# Mutating a minibinder against a Burkholderiaceae bacterium GTPase

Target GTPase: MTLTTLVAGQDAQAREAAVAAAIASGGQAGETALIFEGSPAATTEFNPAVRVSRIAPGCPCCTGRLTMQVTLNRILRQPPARLYIGLANAAHLDAFRDFLTQPPYASLLAMTEDIRLPDSPLDY

Starting binder: NKYLERILDIIEDILDEIVHEMQNSEPSKEVIEILIEILRMIYRFLDENYDKFSKSERPFVDNMKEIAEELIKKLEKMQ

Here is the predicted structure of the unmutated complex.
């Protein structure tokens, strides 16, 4: 079973930074894989042992979910202990979690609490 | 089986390329027909050889068949 965390909110660079912080604070036993939707202004550097996949964000009527599905399929044939998935559109988070709780992913993934990045501090 | 495992790697690469290309451009009518034929051949191969894949491989084979079907539907809609 792969422990899987969804990450949403803010921009692509912020999501990558949040995952880097989560990796640094976690005692990870085994391999970690990352999937990030979107093009950050500057990419975060991860340990070379971490598998990083950066993909185009999904188009609801196009190939976006299919790109994620192919990427997940490839990763999970060599299952990591830990997986983080950064979603470009936070509005899709609940639907995507529901997708991952269906076969075949339901038997492969153990979902954890989401990492939800807050809106700008200026929104107070 | 090592041989079948490598064929699955090749099929995943083909599906990934088709998905990537469709995100970036619309294929021509002639190319659409070719892609549909390739996808049908992939689906048939996976379906006809299903019992030869290991229990651990079969969930991924099922997903590849679903991806091929969805791609065919999208391509047919573009015709």
């Amino acid at each position: 079973m792969t422990l899987t965390t969804l990450v949403a909110g803010q921009d692509a660079q912020a999501r990558e930074a949040a995952v880097a912080a989560a990796i640094a604070s976690g005692g990870q036993a085994g391999e970690t894989a990352l999937i990030f939707e979107g093009s950050p202004a500057a990419t975060t550097e991860f340990n070379p042992a971490v598998r990083v996949s950066r993909i185009a964000p999904g188009c609801p009527c196009c190939t976006g979910r299919l790109t994620m599905q192919v990427t997940l399929n490839r990763i999970l044939r060599q299952p990591p202990a830990r997986l983080y998935i950064g979603l470009a559109n936070a509005a899709h988070l609940d639907a995507f979690r529901d997708f991952l709780t269906q076969p075949p992913y339901a038997s492969l993934l153990a979902m954890t609490e989401d990492i939800r990045l807050p809106d700008s501090p200026l929104d107070y | 089986n090592k041989y079948l495992e490598r064929i699955l790697d090749i099929i995943e690469d083909i599906l990934d390329e088709i998905v990537h290309e469709m995100q970036n451009s619309e294929p021509s009518k002639e190319v659409i027909e070719i892609l549909i034929e390739i996808l049908r051949m992939i689906y048939r191969f996976l379906d006809e050889n299903y019992d030869k894949f290991s229990k651990s491989e079969r969930p991924f084979v099922d997903n590849m068949k679903e991806i091929a079907e969805e791609l065919i539907k999208k391509l047919e809609k573009m015709q």

All structures and outcomes here come from computer prediction, and none is an experimental measurement.

## V19I, N63Q and K74M

What do V19I, N63Q and K74M do to the starting binder? Predicted affinity increases greatly, and this variant becomes the incumbent, the design that the next mutations are made on and compared with.

On binder helix 1, V19 touches target T63, L66 and T67, whereas I19 concentrates on L66. On helix 3, M74 also lies against L66, giving up the lysine's contact with target C62. Q63 trades hydrogen bonds to target N73 and Y105 for one to Q69 and a contact with P104. More hydrophobic cover for L66 may help, but no single mutation can take the credit.

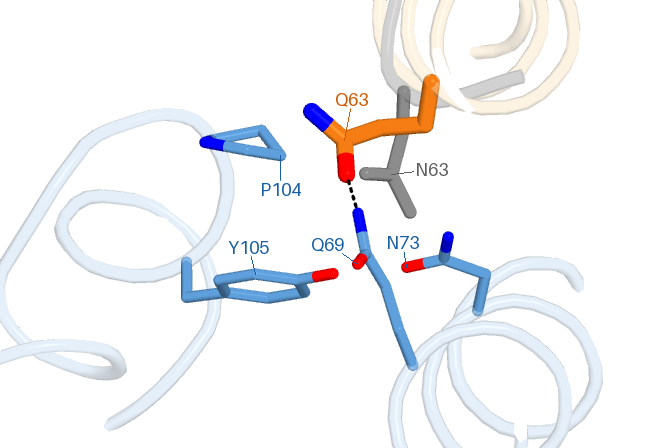
N63Q near target Q69, N73, P104 and Y105, with the old side chain in gray, the new one in orange and target residues in blue. Each close-up shows one of several predicted models, with close polar atoms joined by dashes; a bond that most other predictions lack is treated as absent in the text.

## Q23K, N24H and D62K

How does the incumbent respond to Q23K, N24H and D62K? The modelled interaction gets much weaker.

Binder Q23, on helix 1, hydrogen-bonds to target T67, while K23 only rests against T63. Positions 24 and 62 have no consistent partner before or after. The mutations also add positive charge, which may be unwelcome at a site bearing target R74 and R77.

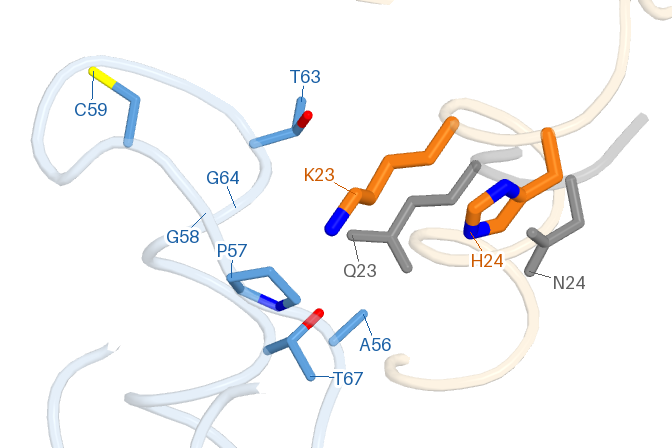
Q23K and N24H beside target C59, T63, G64 and T67.

## E12D, D13N and I19V

What follows from E12D, D13N and I19V, all on helix 1? The variant is predicted to bind far worse.

Binder E12 lies along target R74 and R77 and forms salt bridges with both. The shorter aspartate keeps only the bridge to R77, and neutral N13 reduces its own bridge with R74 to a hydrogen bond. V19 still meets target L66 and regains T67. Lost charge pairing with R74 is a plausible cause, though the mutations are not separated.

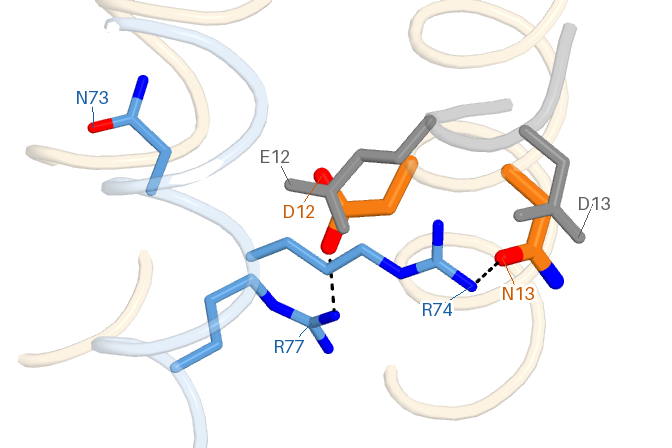
E12D and D13N with target N73, R74 and R77.

## E12Q

What does E12Q do alone? Predicted affinity decreases sharply.

Glutamine has nearly the shape of glutamate but no charge, so it cannot form the salt bridges to target R74 and R77. The variant has no reliable docked position, leaving its contacts unknown. Still, this isolated change suggests that the negative charge at binder position 12 matters.

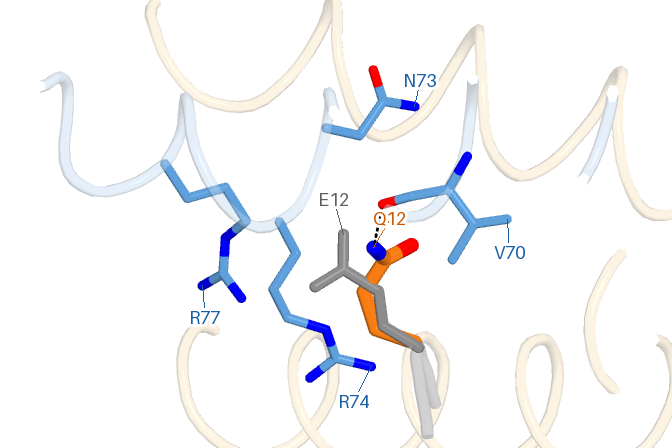
E12Q with target V70, N73, R74 and R77.

## E12M, I19A and L71Q

How do E12M, I19A and L71Q fare together? They make the modelled interaction much weaker.

Binder M12 lies against target N73, R74 and R77 and makes a backbone hydrogen bond with R74, but the salt bridges are gone. A19 and Q71, the latter on helix 3, still touch target L66, although one is smaller and the other more polar than before. Either the lost charge or poorer hydrophobic cover could be responsible.

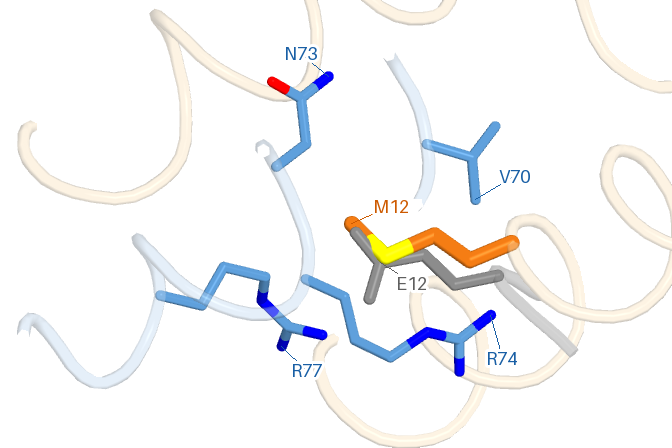
E12M among target V70, N73, R74 and R77.

## I19A

What is the effect of I19A by itself? The design is predicted to bind much worse.

Binder I19 sets a branched hydrocarbon against target L66, and alanine cuts this back to a methyl group. The prediction cannot place the variant with confidence, so a gap beside L66 is only an inference, but position 19 appears to need bulk.

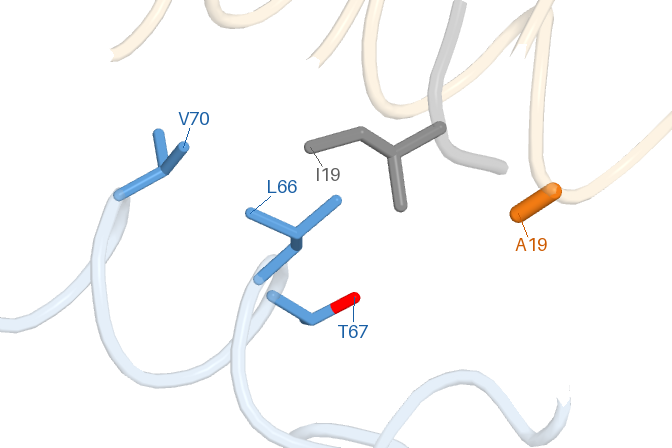
I19A, overlaid on the incumbent's pose, with target L66, T67 and V70.

## F60H

What happens with F60H on helix 3? Predicted affinity decreases.

Binder F60 nestles among target N73, L76, R77 and L108. Histidine adds hydrogen bonds to N73 and the L76 backbone but no longer reaches L108. Elsewhere, binder E12 exchanges its salt bridge with target R74 for a hydrogen bond to N73. The leucine-lined patch seems to prefer a nonpolar occupant, even when a polar one finds partners.

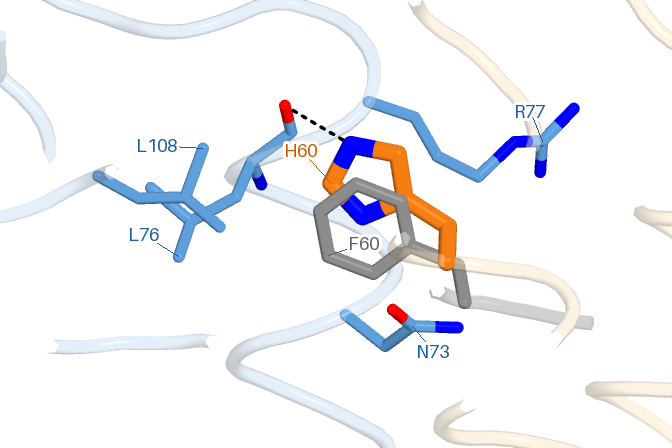
F60H with target N73, L76, R77 and L108.

## D13Y, F60M and M74E

Where do D13Y, F60M and M74E lead? The modelled interaction gets far weaker, and the variant's placement is too uncertain to read contacts from.

Y13 removes an acid that pairs with target R74, M60 puts a flexible chain where the ring meets target L76 and L108, and E74 puts a charge at a binder position facing target L66. Any of these could contribute.

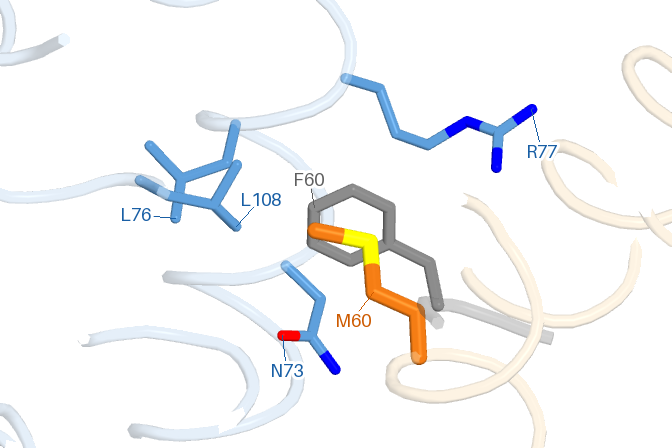
F60M beside target N73, L76, R77 and L108.

## E5L, D9R and E70L

What comes of E5L, D9R and E70L? Predicted affinity falls steeply, and no dependable binding arrangement emerges.

In the incumbent, E5 on helix 1 has a backbone hydrogen bond with target R77, and D9 forms a salt bridge with it. Binder E70, on helix 3, only grazes target L66. All of these acids disappear, and R9 could repel its former partner, though that effect is not isolated.

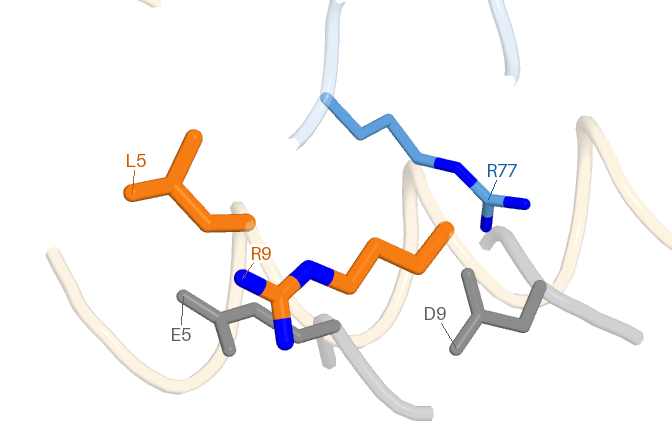
D9R and E5L near target R77.

## D9E, D16G and F60L

How does the combination of D9E, D16G and F60L perform? It is predicted to bind far worse.

Binder E9 touches target R77 without the aspartate's salt bridge, and E12 loses its bridge to R74. L60 keeps target N73, L76 and R77 but misses L108. Position 16 is only marginally in contact before and after, yet glycine may destabilize helix 1. The blame cannot be divided from this variant alone.

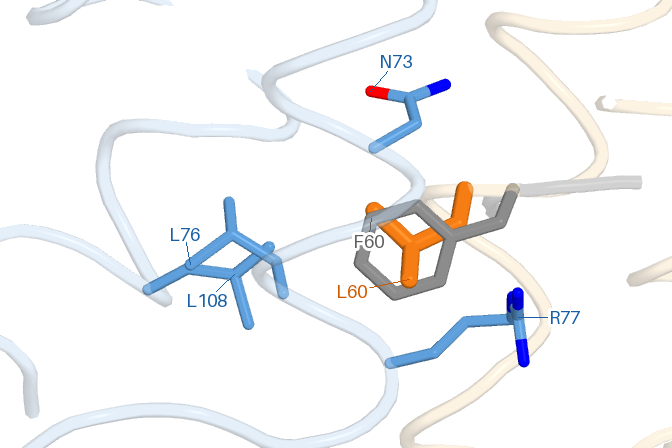
F60L with target N73, L76, R77 and L108.

## F60Y

What does the added hydroxyl of F60Y do? The modelled interaction gets much weaker.

Tyrosine keeps the phenylalanine's neighbours and adds a hydrogen bond to the backbone of target L76. However, binder E5, Q23 and Q63 lose their hydrogen bonds with target R77, T67 and Q69, respectively. Accommodating the hydroxyl may shift the binder. As with histidine, a new polar contact here brings no predicted benefit.

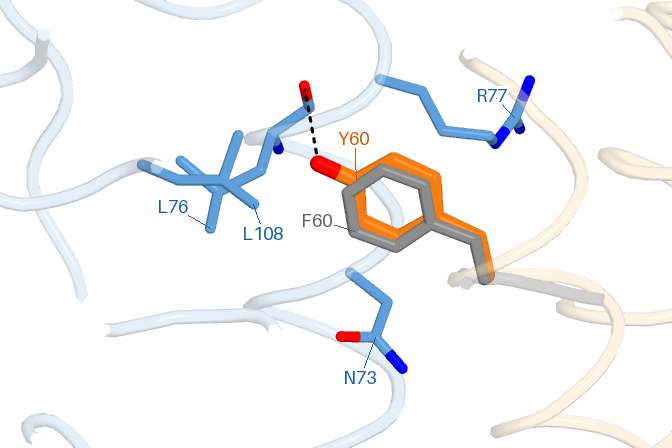
F60Y among target N73, L76, R77 and L108.

## D16L

What changes with D16L, in the middle of helix 1? Predicted affinity increases, and this variant takes over as the incumbent.

Binder D16 merely brushes target T67, V70 and R74. Leucine settles against T67 and V70, and binder E12 and I67 also gain contact with V70. Covering this nonpolar spot probably outweighs losing a poorly engaged acid, along with the hydrogen bonds from binder E5 and Q23.

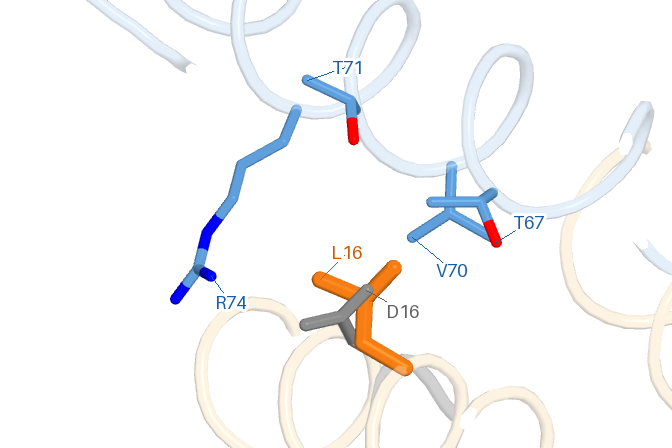
D16L with target T67, V70, T71 and R74.

## L8N, L15Y and P59A

How do L8N, L15Y and P59A affect the new incumbent? The variant is predicted to bind much worse, and it cannot be reliably positioned on the target.

Beforehand, L8 and L15 on helix 1 lie against target R77 and at the edge of V70, respectively, while P59 on helix 3 meets target P104. Asparagine removes hydrophobic surface, tyrosine may crowd its surroundings, and alanine removes a ring. Which matters most is unresolved.

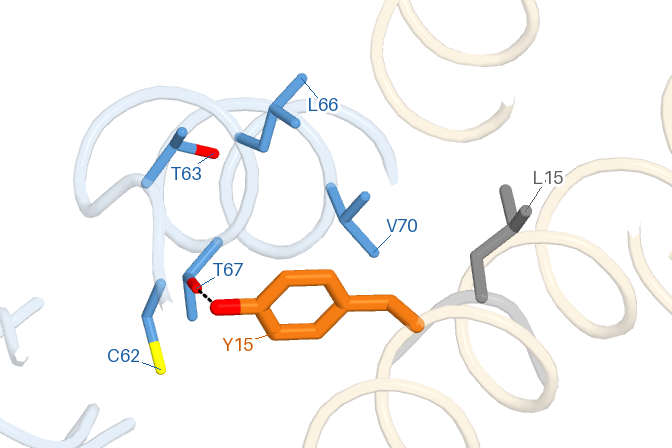
L15Y near target C62, T63, L66, T67 and V70.

## F60L

What does F60L do on its own? Predicted affinity stays about the same, and the incumbent is kept.

Leucine retains target N73, L76 and R77 while losing L108. Binder E5 gains a salt bridge with R77, L15 closes on target V70, and Q63 loses its hydrogen bond to Q69. Position 60 thus seems to need nonpolar bulk more than an aromatic ring. The earlier drop with D9E and D16G probably owes more to those mutations, although the background differs.

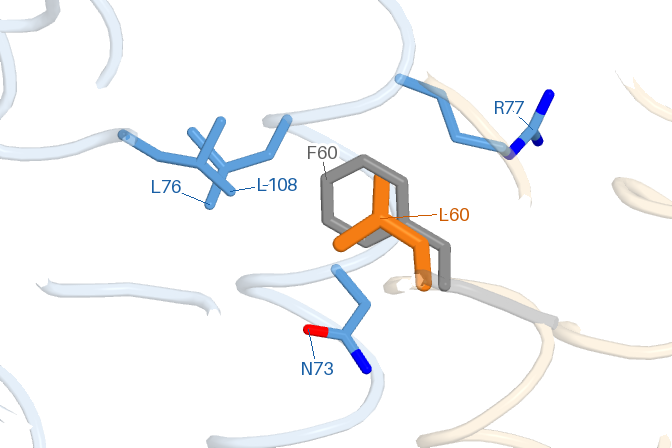
F60L against target N73, L76, R77 and L108.

## E57I, F60L and Q63S

What happens when E57I and Q63S accompany F60L on helix 3? The modelled interaction gets stronger, and all three mutations pass into the new incumbent.

Binder I57 lightly touches target R77, where E57 has no regular partner. L60 now reaches target L108 as well as N73, L76 and R77. S63 hydrogen-bonds to target N73 instead of Q69 and stays against P104, while binder M64 gains contact with N73. The small serine may let the helix sit closer. Since F60L alone is neutral, the gain probably needs E57I, Q63S or both.

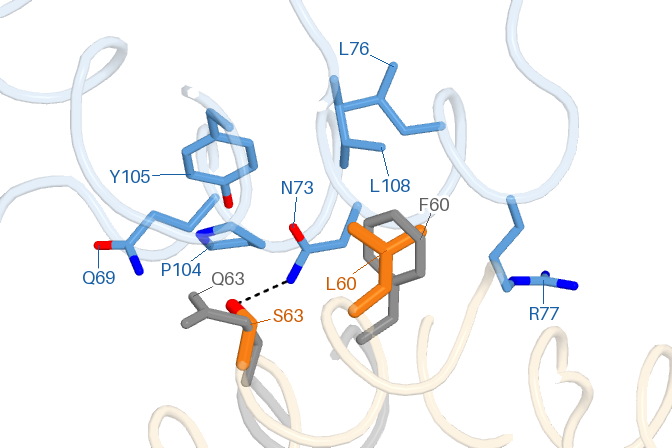
F60L and Q63S with target Q69, N73, L76, P104, Y105 and L108.

## E5G

How much does E5G matter? The variant is predicted to bind about as well as the incumbent, which stays in place.

Binder E5 forms a salt bridge with target R77, whereas glycine hardly reaches it. Binder L60 also loses touch with target L108. The bridge appears dispensable, perhaps because it lies near the end of the helix and binder D9 and E12 already pair with R77.

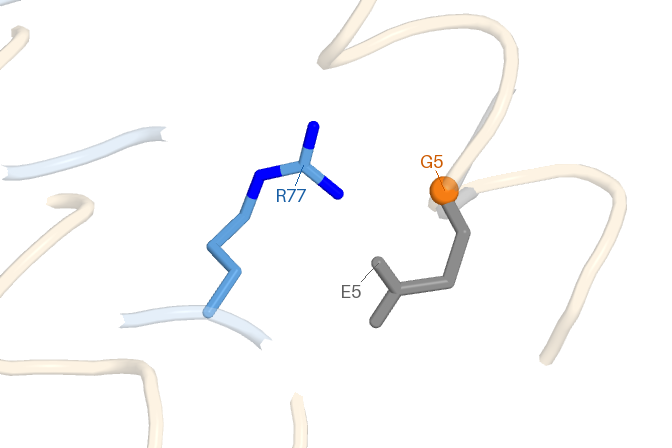
E5G beside target R77.

## E12Q, S54A and L60F

What results from E12Q, S54A and L60F? Predicted affinity decreases.

Binder Q12 stays against target V70 and R74, but hydrogen bonds replace the salt bridges to R74 and R77. F60 has the same neighbours as leucine, and loop position 54 has no lasting target contact in either form. Given the earlier result for E12Q alone, the lost charge is the leading suspect.

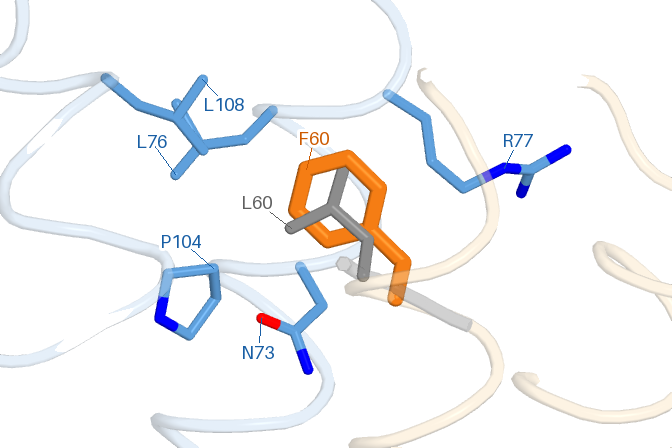
L60F with target N73, L76, R77, P104 and L108.

## I67F

What is the result of I67F on helix 3? The design is predicted to bind worse.

Both side chains lie against target L66, Q69 and V70, and the only contact lost is between binder M64 and target N73. The contacts explain little here, though the larger, rigid ring may hold the helix slightly away.

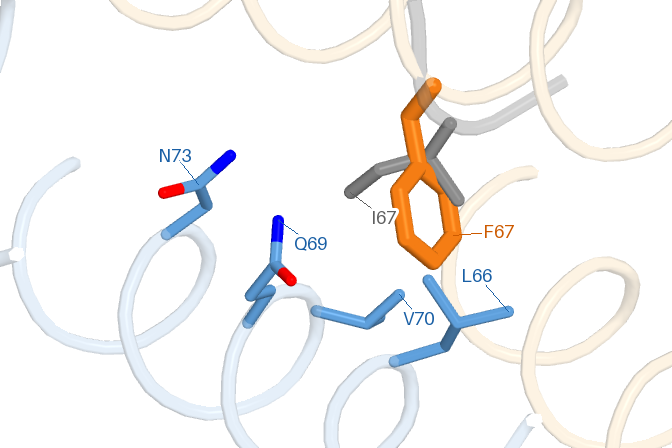
I67F with target L66, Q69, V70 and N73.

## P59R, S63Y and L71I

What do P59R, S63Y and L71I do to helix 3? The modelled interaction gets weaker.

Binder R59 gains a hydrogen bond to target S107, where proline only skims P104. Y63 keeps P104 but loses serine's hydrogen bond to target N73, and I71 has a looser hold on target L66 than leucine does. Binder L60, M64 and I67 lose L108, N73 and L66 on the target, respectively. The helix may seat less well, but no mutation is singled out.

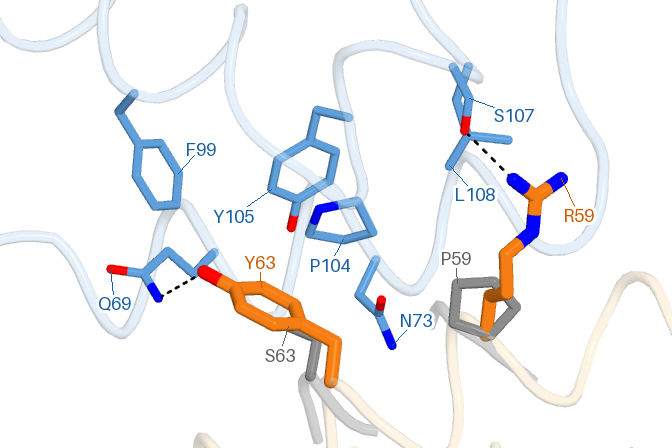
S63Y and P59R near target N73, P104, Y105, S107 and L108.

## What this target wants from a binder

The best design overall is the one produced by E57I, F60L and Q63S. It differs from the start by D16L, V19I, E57I, F60L, N63S and K74M, and it is predicted to bind far better, with a confidently modelled interface.

Final binder: NKYLERILDIIEDILLEIIHEMQNSEPSKEVIEILIEILRMIYRFLDENYDKFSKSIRPLVDSMKEIAEELIKMLEKMQ

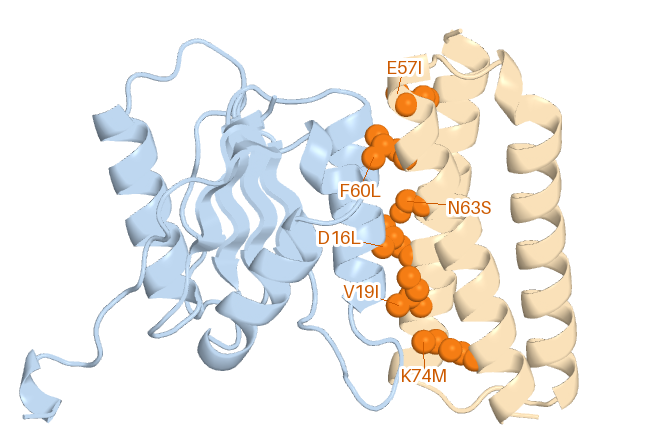
The whole final complex, with the target in pale blue, the binder in pale orange and side chains that differ from the start as orange spheres.

The predictions favor acids on helix 1 facing target R74 and R77. Glutamate at binder position 12 has the clearest support. D9 and D13 also form salt bridges, though they are only mutated alongside other residues, while E5 is dispensable.

Around target T63, L66, T67 and V70, the predictions favor aliphatic side chains. Binder L16, I19 and I67 each outperform an alternative in single mutations, and L71 and M74 complete the cover of L66. The patch at target L76 and L108 accepts leucine or phenylalanine at binder position 60. Next to it, a small serine at position 63, hydrogen-bonded to target N73, belongs to the best combination, although its own contribution is unknown.

The predictions argue against neutralizing binder position 12, shrinking 19 to alanine, placing a polar ring at 60 or enlarging 67 to phenylalanine. Added positive charge also fares badly, though it is tried only in combinations. Extra hydrogen bonds appear to be a poor trade when they disturb the central salt bridges or the nonpolar fit.